Target, an HTH hxlR-type domain-containing protein from Mycobacteriales: MSGSGEPGERAARAIALRVFAAVSTKWGLRVLEEIAGGRTRFRELHRAIDGISFRMLTLTLRELEHNGVLTRYDHHTANPRVDYALTEAGTQLLATVHGLCGWSRTHLDSLLTAPAHRPE

Starting minibinder: DEDDELEKVIKKAIKKLEKAETSEEALKIARKAFRKLLRAVRRAARKGGGEEVEDMIKRVYLFYLMIQSIEPNAEDVIEILAEEIEAALEEQ

Folding the sequences together gives this model.
């Protein structure tokens, strides 16, 4: 927080910005939620997430892995098989997002459930 | 399309935040971004996209958490979000 001794804080801030950028993509948070719910295989994820293309799922998984939010496990079987799991960091991030939704829901829900046009 | 606008707003805000040197600069960036994010969410809601709109709301929450994480002593981030919600409701 202090201005002096700032290199460690600046690096931590940059890492936080990159991690949040990876998760805040169109599909990033949804992919994490499905993995947390037990869908650890690519085809399971593709089937569970309506509208995601094969390409977009691939790119989303790579970005999340690169930023340390999930890990990729390759089974090295005769048929290639890969499983995805959240890291501890990914699990904690998802828990934080879910913990805040309840108390601020009223403000955002009023915006989202209001008519597209409001007289007056 | 509204998902694409949301992603563009978030990416642009993050690049500006990487360069911001003061809390005041960061909070100005955040206010502008909140305004644009909420407009995109309302446009999507007018099209009736229930679950898609819920996913967009979660991304607005994520953006709020990011601002709070990089500005942990700023007490007014939630007030900024509330003000922009009220402004978006009043614009229509």
């Amino acid at each position: 927080m202090s201005g002096s001794g700032e290199p460690g804080e600046r690096a931590a801030r940059a890492i936080a910005l990159r991690v949040f950028a990876a998760v805040s993509t169109k599909w990033g948070l949804r992919v994490l939620e499905e993995i947390a719910g037990g869908r650890t295989r690519f085809r399971e994820l593709h089937r569970a997430i309506d509208g995601i293309s094969f390409r977009m799922l691939t790119l989303t998984l790579r970005e999340l892995e690169h930023n340390g939010v999930l890990t990729r496990y390759d089974h090295h079987t005769a048929n290639p098989r890969v499983d995805y799991a959240l890291t501890e960091a990914g699990t904690q991030l998802l828990a934080t997002v879910h913990g805040l939704c309840g108390w601020s829901r009223t403000h955002l829900d009023s915006l989202l459930t209001a008519p597209a046009h409001r007289p007056e | 399309d509204e998902d694409d606008e949301l992603e563009k707003v978030i990416k642009k805000a993050i690049k500006k935040l990487e360069k911001a040197e003061t809390s005041e600069e960061a909070l100005k960036i955040a206010r502008k971004a909140f305004r644009k994010l909420l407009r995109a969410v309302r446009r999507a809601a007018r099209k009736g996209g229930g679950e898609e709109v819920e996913d967009m709301i979660k991304r607005v929450y994520l953006f709020y958490l990011m601002i709070q994480s990089i500005e942990p002593n700023a007490e007014d981030v939630i007030e900024i979000l509330a003000e922009e919600i009220e402004a978006a409701l009043e614009e229509q």

The site is mostly helical. Its nonpolar surface includes target Leu17, Phe20, Val97, Leu100 and Leu112, with Ser24, Lys26 and Glu33 offering polar groups. The four-helix binder meets it chiefly through helix 3. All structures and binding effects here are computed, and none has been measured.

## Round 1: E7S

Binder Glu7, in helix 1, grazes target Thr25 and Lys26. With serine there, the target is predicted to find the binder a tighter partner. Ser7 only brushes Lys26, so the benefit may come from less bulk beside this target loop. E7S joins the running best.

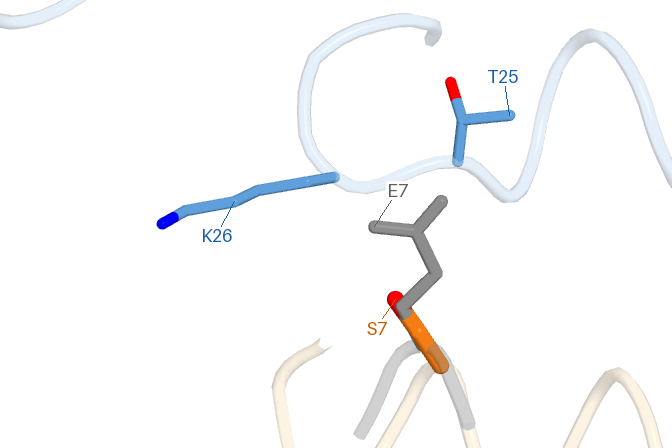
E7S beside target Thr25 and Lys26, with the old side chain gray, the new one orange and target residues blue. In every panel, a dashed line is a polar contact in that particular model; the text goes by what most predictions agree on, which may be fewer bonds.

## Round 2: E18D, D55H, M66A

Binder Glu18 rests on target Leu17, Met66 covers Leu17 and Phe20, and Asp55 has no lasting partner. The changes seem to enhance predicted affinity, and all are kept. Binder His55 reaches target Arg30, Ala66 retains Phe20, and Asp18 skims Ala14 and Leu17. Removing an acid near target Glu33 may contribute.

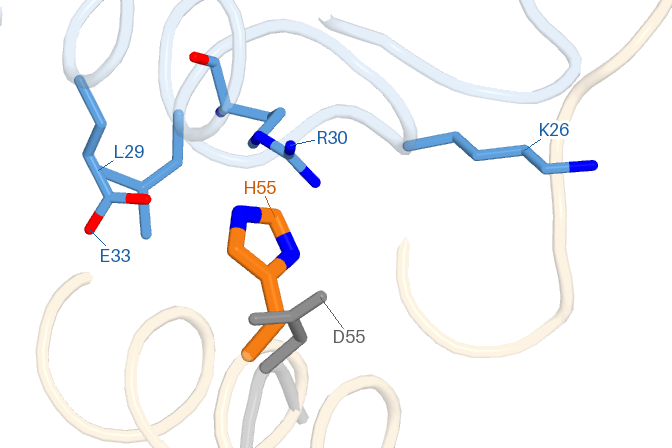
D55H with target Lys26, Leu29, Arg30 and Glu33.

## Round 3: A45S, I70R, I78V

Binder Ala45 touches target Leu112, Ile70 meets Arg13 and Leu17, and Ile78 meets Trp103. With these changes, computed binding falls sharply, so they are dropped. No reliable bound arrangement emerges. Repulsion between binder Arg70 and target Arg13 is one possible cause.

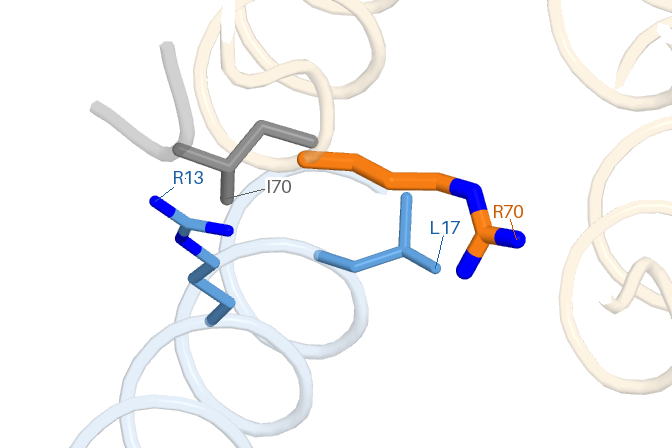
I70R with target Arg13 and Leu17.

## Round 4: E2D, I57V, R59L

Binder Glu2 touches target Met56, Ile57 touches Leu112, and Arg59 hydrogen-bonds to the backbone of Ser24 and Thr25. The target is expected to find this variant a much looser partner, and it is set aside. Binder Asp2 disengages, Val57 shifts to target Leu108, and Leu59 rests on Ser24. Losing the hydrogen bonds without replacement may be part of the cost.

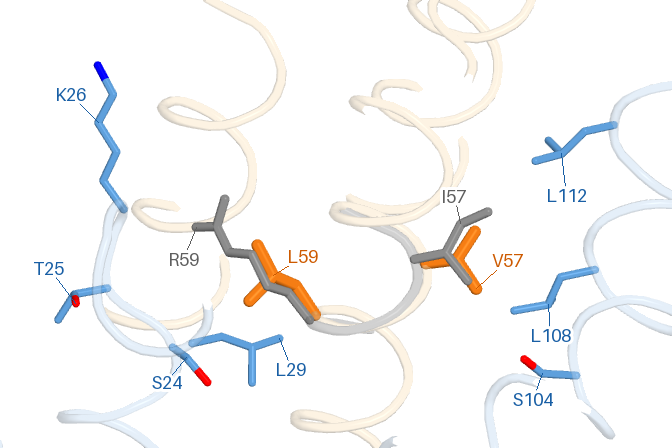
R59L and I57V with target Ser24, Thr25, Leu108 and Leu112.

## Round 5: L62S, I70E, E90K

Binder Leu62 nestles among target Phe20, Val23, Ser24, Leu29, Leu93 and Val97. Binder Ile70 meets target Arg13 and Leu17, while Glu90 is unengaged. The trio seems to diminish predicted affinity greatly and is discarded. The binder finds no dependable placement, plausibly because polar side chains cover these greasy patches poorly.

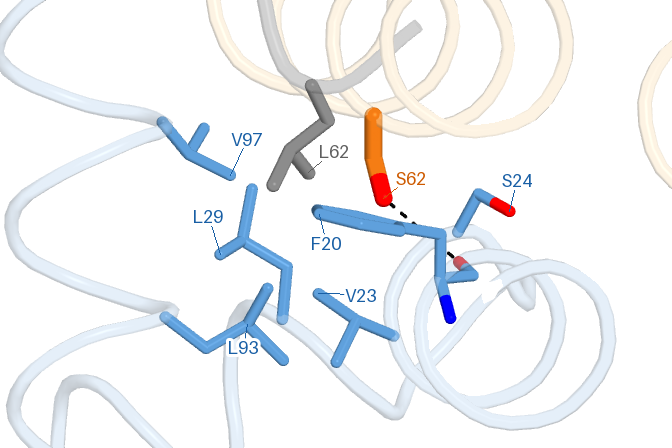
L62S amid target Phe20, Val23, Leu29, Leu93 and Val97.

## Round 6: E21S, I85N, L89Y

In binder helix 4, Ile85 lies against target His107 and Leu108, and Leu89 against Ser110 and Leu111. Binder Glu21 has no steady partner. With the substitutions in place, modelled binding falls, and the running best stands. Binder Asn85 moves to target Leu111 and Tyr89 to Ala114 and Pro115, while helix 1 loses some packing, suggesting a shifted fit.

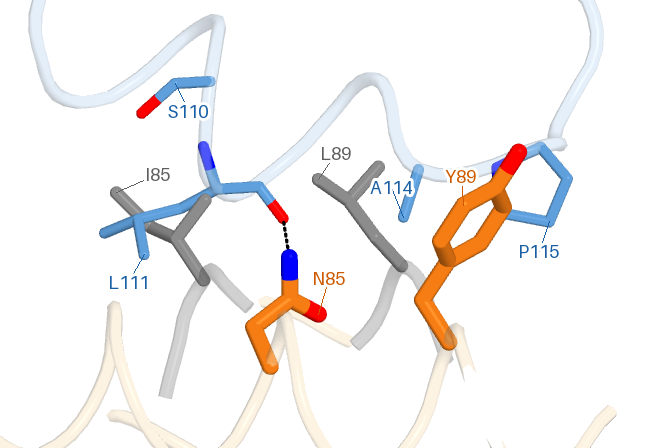
L89Y and I85N near target Leu111, Ala114 and Pro115, with the old binder overlaid on the new pose.

## Round 7: K11Q, R59L

Binder Lys11 makes no lasting contact, and Arg59 bonds to the backbone of target Ser24 and Thr25. If both are changed, the target is predicted to gain a tighter partner, so both stay. Binder Leu59 now sits against target Leu29, and Gln11 hydrogen-bonds to the backbone of Ala21 and Ser24. Glutamine may take over arginine's backbone bonding, a replacement missing in round 4.

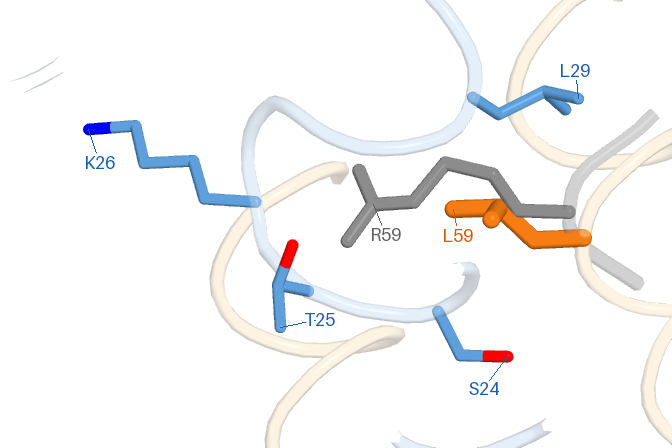
R59L with target Ser24, Thr25, Lys26 and Leu29.

## Round 8: R42K, E54L, Y61M

Binder Arg42 touches target Leu111, Glu54 is unengaged, and Tyr61 spans Leu100, Cys101, Ser104 and Leu108. The changes seem to diminish computed affinity and are dropped. Binder Lys42 keeps its partner and Leu54 grazes target Arg105, while Met61 loses Leu108 and a hydrogen bond to Ser104. A flexible methionine and a poorly buried leucine could each cost something.

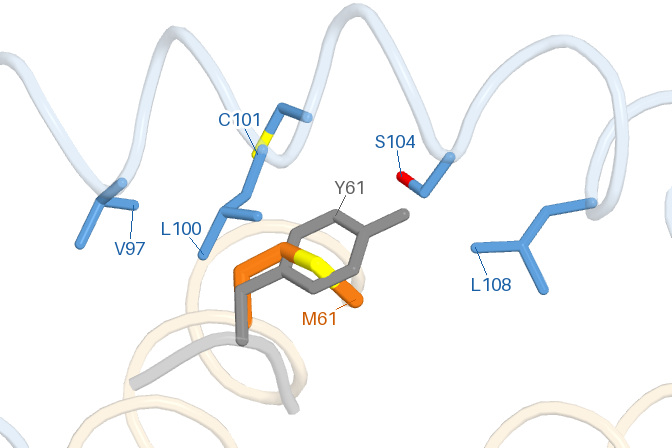
Y61M with target Leu100, Cys101, Ser104 and Leu108.

## Round 9: S7E, Q11K, D18E

These changes restore starting residues. Binder Ser7 bonds to the target backbone at Ser24 and Thr25, Gln11 does so at Ala21 and Ser24, and Asp18 touches Leu17. With the reversions, predicted binding falls steeply, so none is kept. Binder Glu7 and Glu18 find other hydrogen bonds, but Lys11 merely brushes target Thr25. The lost bonds around target Ser24 probably matter.

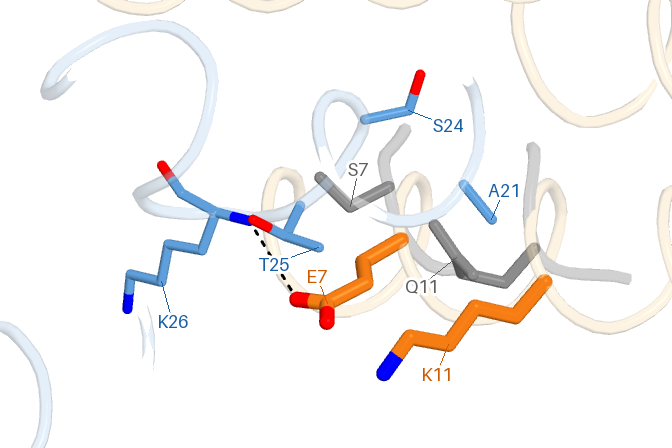
S7E and Q11K with target Ala21, Ser24, Thr25 and Lys26.

## Round 10: Y61L, I70V, A82E

Binder Tyr61 hydrogen-bonds to target Ser104, Ile70 meets Arg13 and Leu17, and Ala82 has no steady contact. The target is expected to find this version a tighter partner, and it becomes the running best. Binder Leu61 fits against target Leu100, Trp103 and Ser104, Val70 keeps both partners, and Glu82 hydrogen-bonds to His107. The new packing and bond may outweigh the lost hydroxyl.

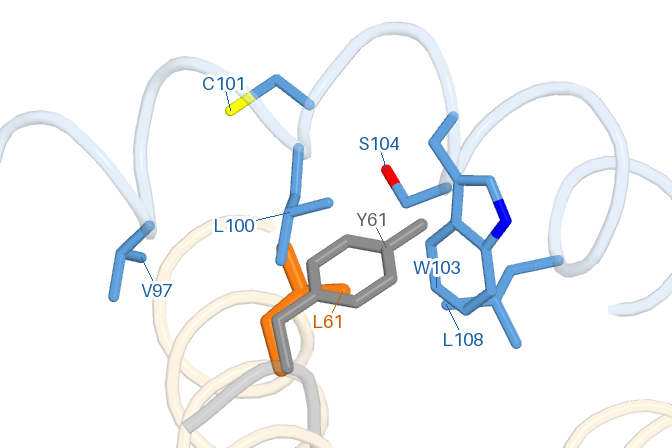
Y61L with target Leu100, Trp103 and Ser104.

## Round 11: D18A, L61Y

Binder Asp18 touches target Leu17 and makes backbone hydrogen bonds to Arg10 and Arg13, while Leu61 meets Leu100, Trp103 and Ser104. The pair seems to diminish modelled affinity and is rejected. Binder Tyr61 regains its bond to target Ser104 but trades Trp103 for Leu108, and Ala18 only skims Leu17. That bond apparently cannot offset the losses.

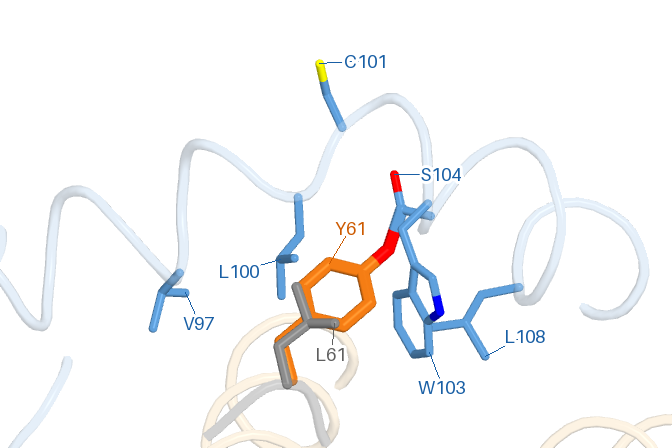
L61Y with target Leu100, Trp103, Ser104 and Leu108.

## Round 12: I57V, V70I, L81F

Binder Ile57 contacts target Leu108 and Leu112, Val70 contacts Arg13 and Leu17, and Leu81 contacts Trp103. With these swaps, predicted binding stays about level, and they are not adopted. Binder Val57 lets go of target Leu108, while Ile70 and Phe81 keep the same partners. Modest nonpolar exchanges look tolerable here, though opposing effects could cancel.

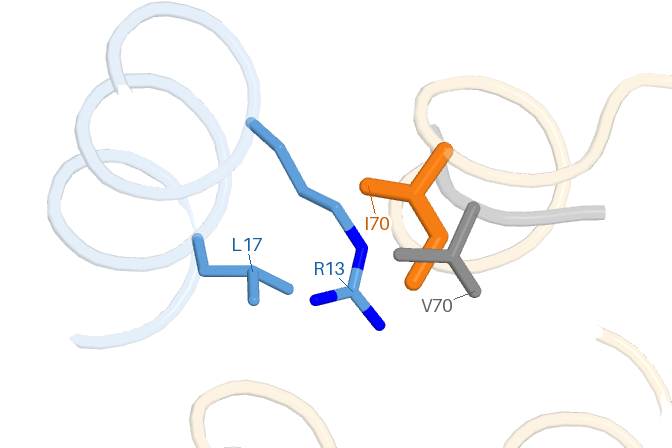
V70I with target Arg13 and Leu17.

## Round 13: I14L

Binder Ile14 lies across target Leu17, Phe20 and Ala21. If leucine replaces it, the target is predicted to find an essentially unchanged partner, so isoleucine stays. Leu14 loses Leu17 but still covers the other two, which seems sufficient.

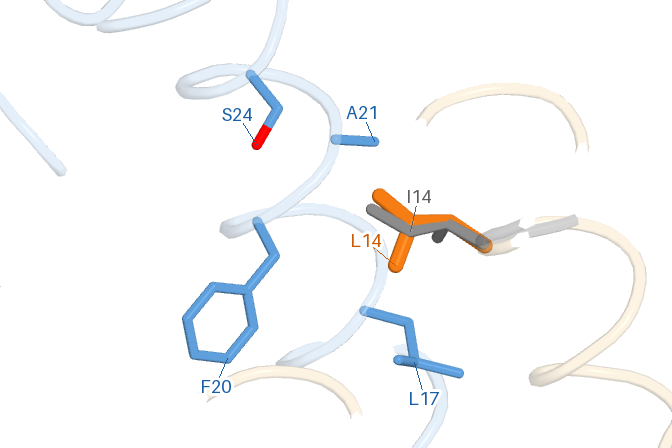
I14L with target Leu17, Phe20, Ala21 and Ser24.

## Round 14: D3I, L81F, L89A

Binder Asp3 forms a salt bridge with target Arg30, Leu81 touches Trp103, and Leu89 touches Ser110 and Leu111. The set seems to enhance computed affinity and is carried forward. Binder Ile3 leans on target Lys26, Phe81 on Trp103 and Ala89 on Leu111. A new salt bridge from binder Asp1 to target Lys26 may help, but no single change can take the credit.

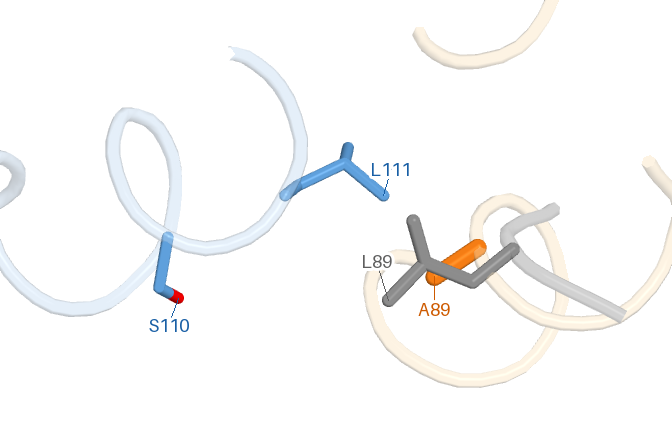
L89A with target Ser110 and Leu111.

## Round 15: I14L, V41L

Binder Ile14 covers target Leu17, Phe20 and Ala21, and Val41 just reaches Leu112. With two leucines in place, expected binding is roughly level, and neither is kept. Binder Leu14 again gives up target Leu17, while Leu41 settles against Leu108 and Leu112. Extra packing may add little on a patch that binder Ile57 already covers.

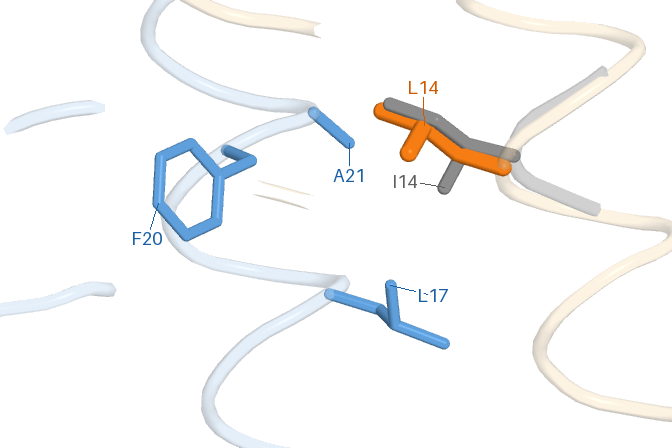
I14L with target Leu17, Phe20 and Ala21.

## Round 16: A45T, K58R, L62Y

Binder Ala45 touches target Leu112, and Leu62 fills the pocket around Val23. Binder Lys58 pairs with target Glu33 while lying along Leu29, Val97 and Cys101. The result is predicted to be a far looser partner and is discarded. Binder Thr45 keeps its contact, Arg58 keeps only the salt bridge, and Tyr62 loses target Leu29. The larger polar groups may disrupt close packing.

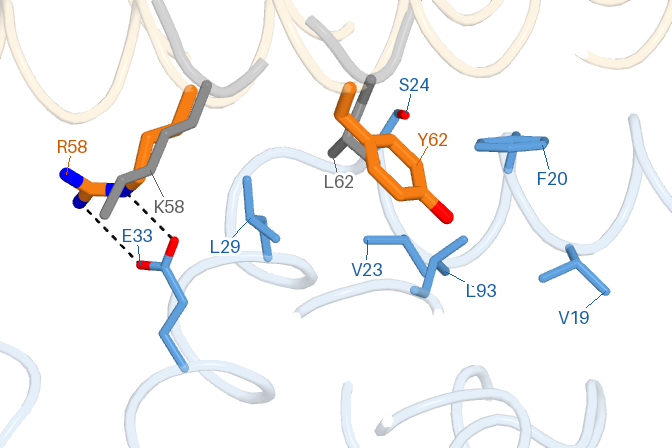
L62Y and K58R with target Phe20, Val23, Leu29, Glu33 and Leu93.

## Round 17: S69K, P72Y, E82Q

Binder Ser69 grazes target Ala16, Leu17 and Phe20, Pro72 is unengaged, and Glu82 bonds to His107. The changes seem to diminish predicted affinity and are dropped. Binder Lys69 rests on target Phe20, Tyr72 brushes Met1, and Gln82 scarcely reaches His107. The lost hydrogen bond or a charge beside nonpolar surface could be responsible.

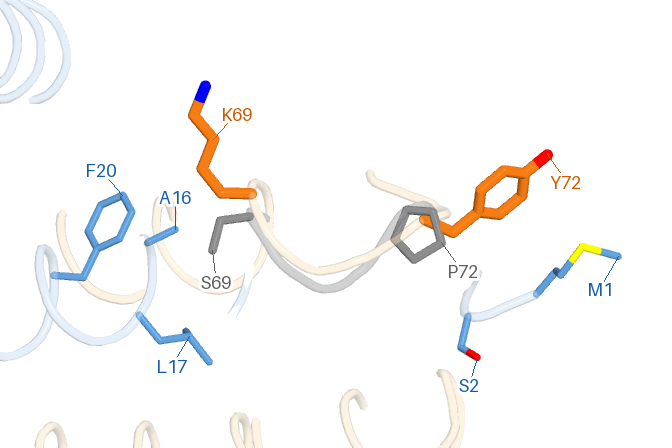
S69K and P72Y with target Met1, Ala16, Leu17 and Phe20.

## Round 18: I78E

Binder Ile78 now has no steady target contact. With I78E in place, computed binding stays about level, and the running best is retained. Glu78 lies against target Trp103, where it can perhaps keep its charge in water.

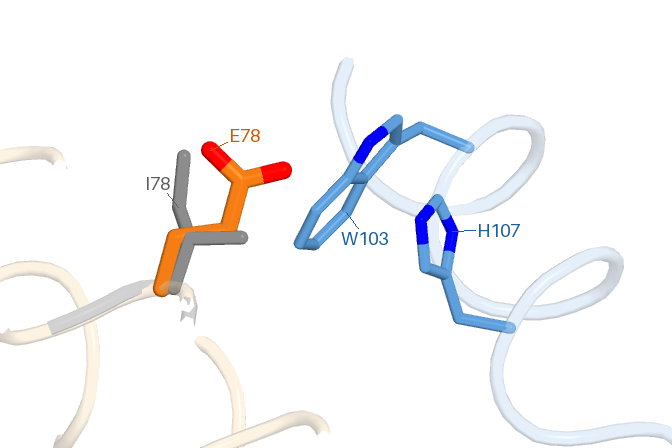
I78E with target Trp103 and His107.

## What the target wants

The overall best design comes from round 14: DEIDELSKVIQKAIKKLDKAETSEEALKIARKAFRKLLRAVRRAARKGGGEEVEHMIKLVLLFYLAIQSVEPNAEDVIEIFEEEIEAAAEEQ

It carries D3I, E7S, K11Q, E18D, D55H, R59L, Y61L, M66A, I70V, L81F, A82E and L89A. It is predicted to bind far better than the start, with a confidently modelled interface.

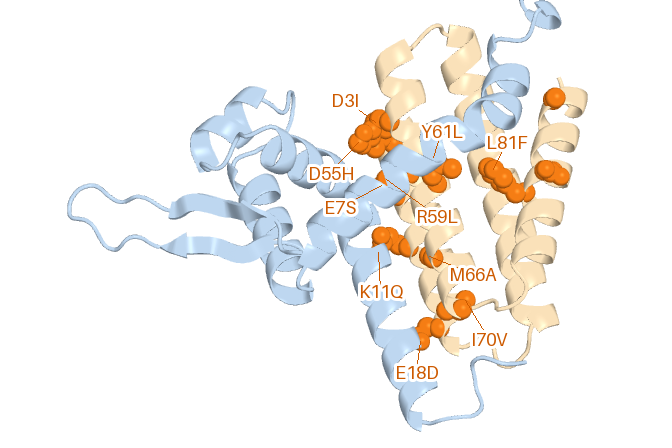
The final complex, with the target pale blue, the binder pale orange and changed side chains as orange spheres.

The predictions favor a nonpolar center on binder helix 3: leucine at 61, 62 and 65, valine or isoleucine at 70, and Lys58 supplying both packing and a salt bridge to target Glu33. On binder helix 1, they favor isoleucine or leucine at 14, plus neutral Ser7 and Gln11 bonding to the target backbone from Ala21 to Lys26. Binder Leu59 is favored in company with Gln11. On helix 4, Glu82 and nonpolar Ile85 suit the surface around target His107.

Most changes came in groups, so individual blame is uncertain. Still, the predictions argue against serine or tyrosine at binder position 62, a charge at 70, asparagine at 85 together with tyrosine at 89, and giving up hydrogen bonds near target Ser24 without replacing them.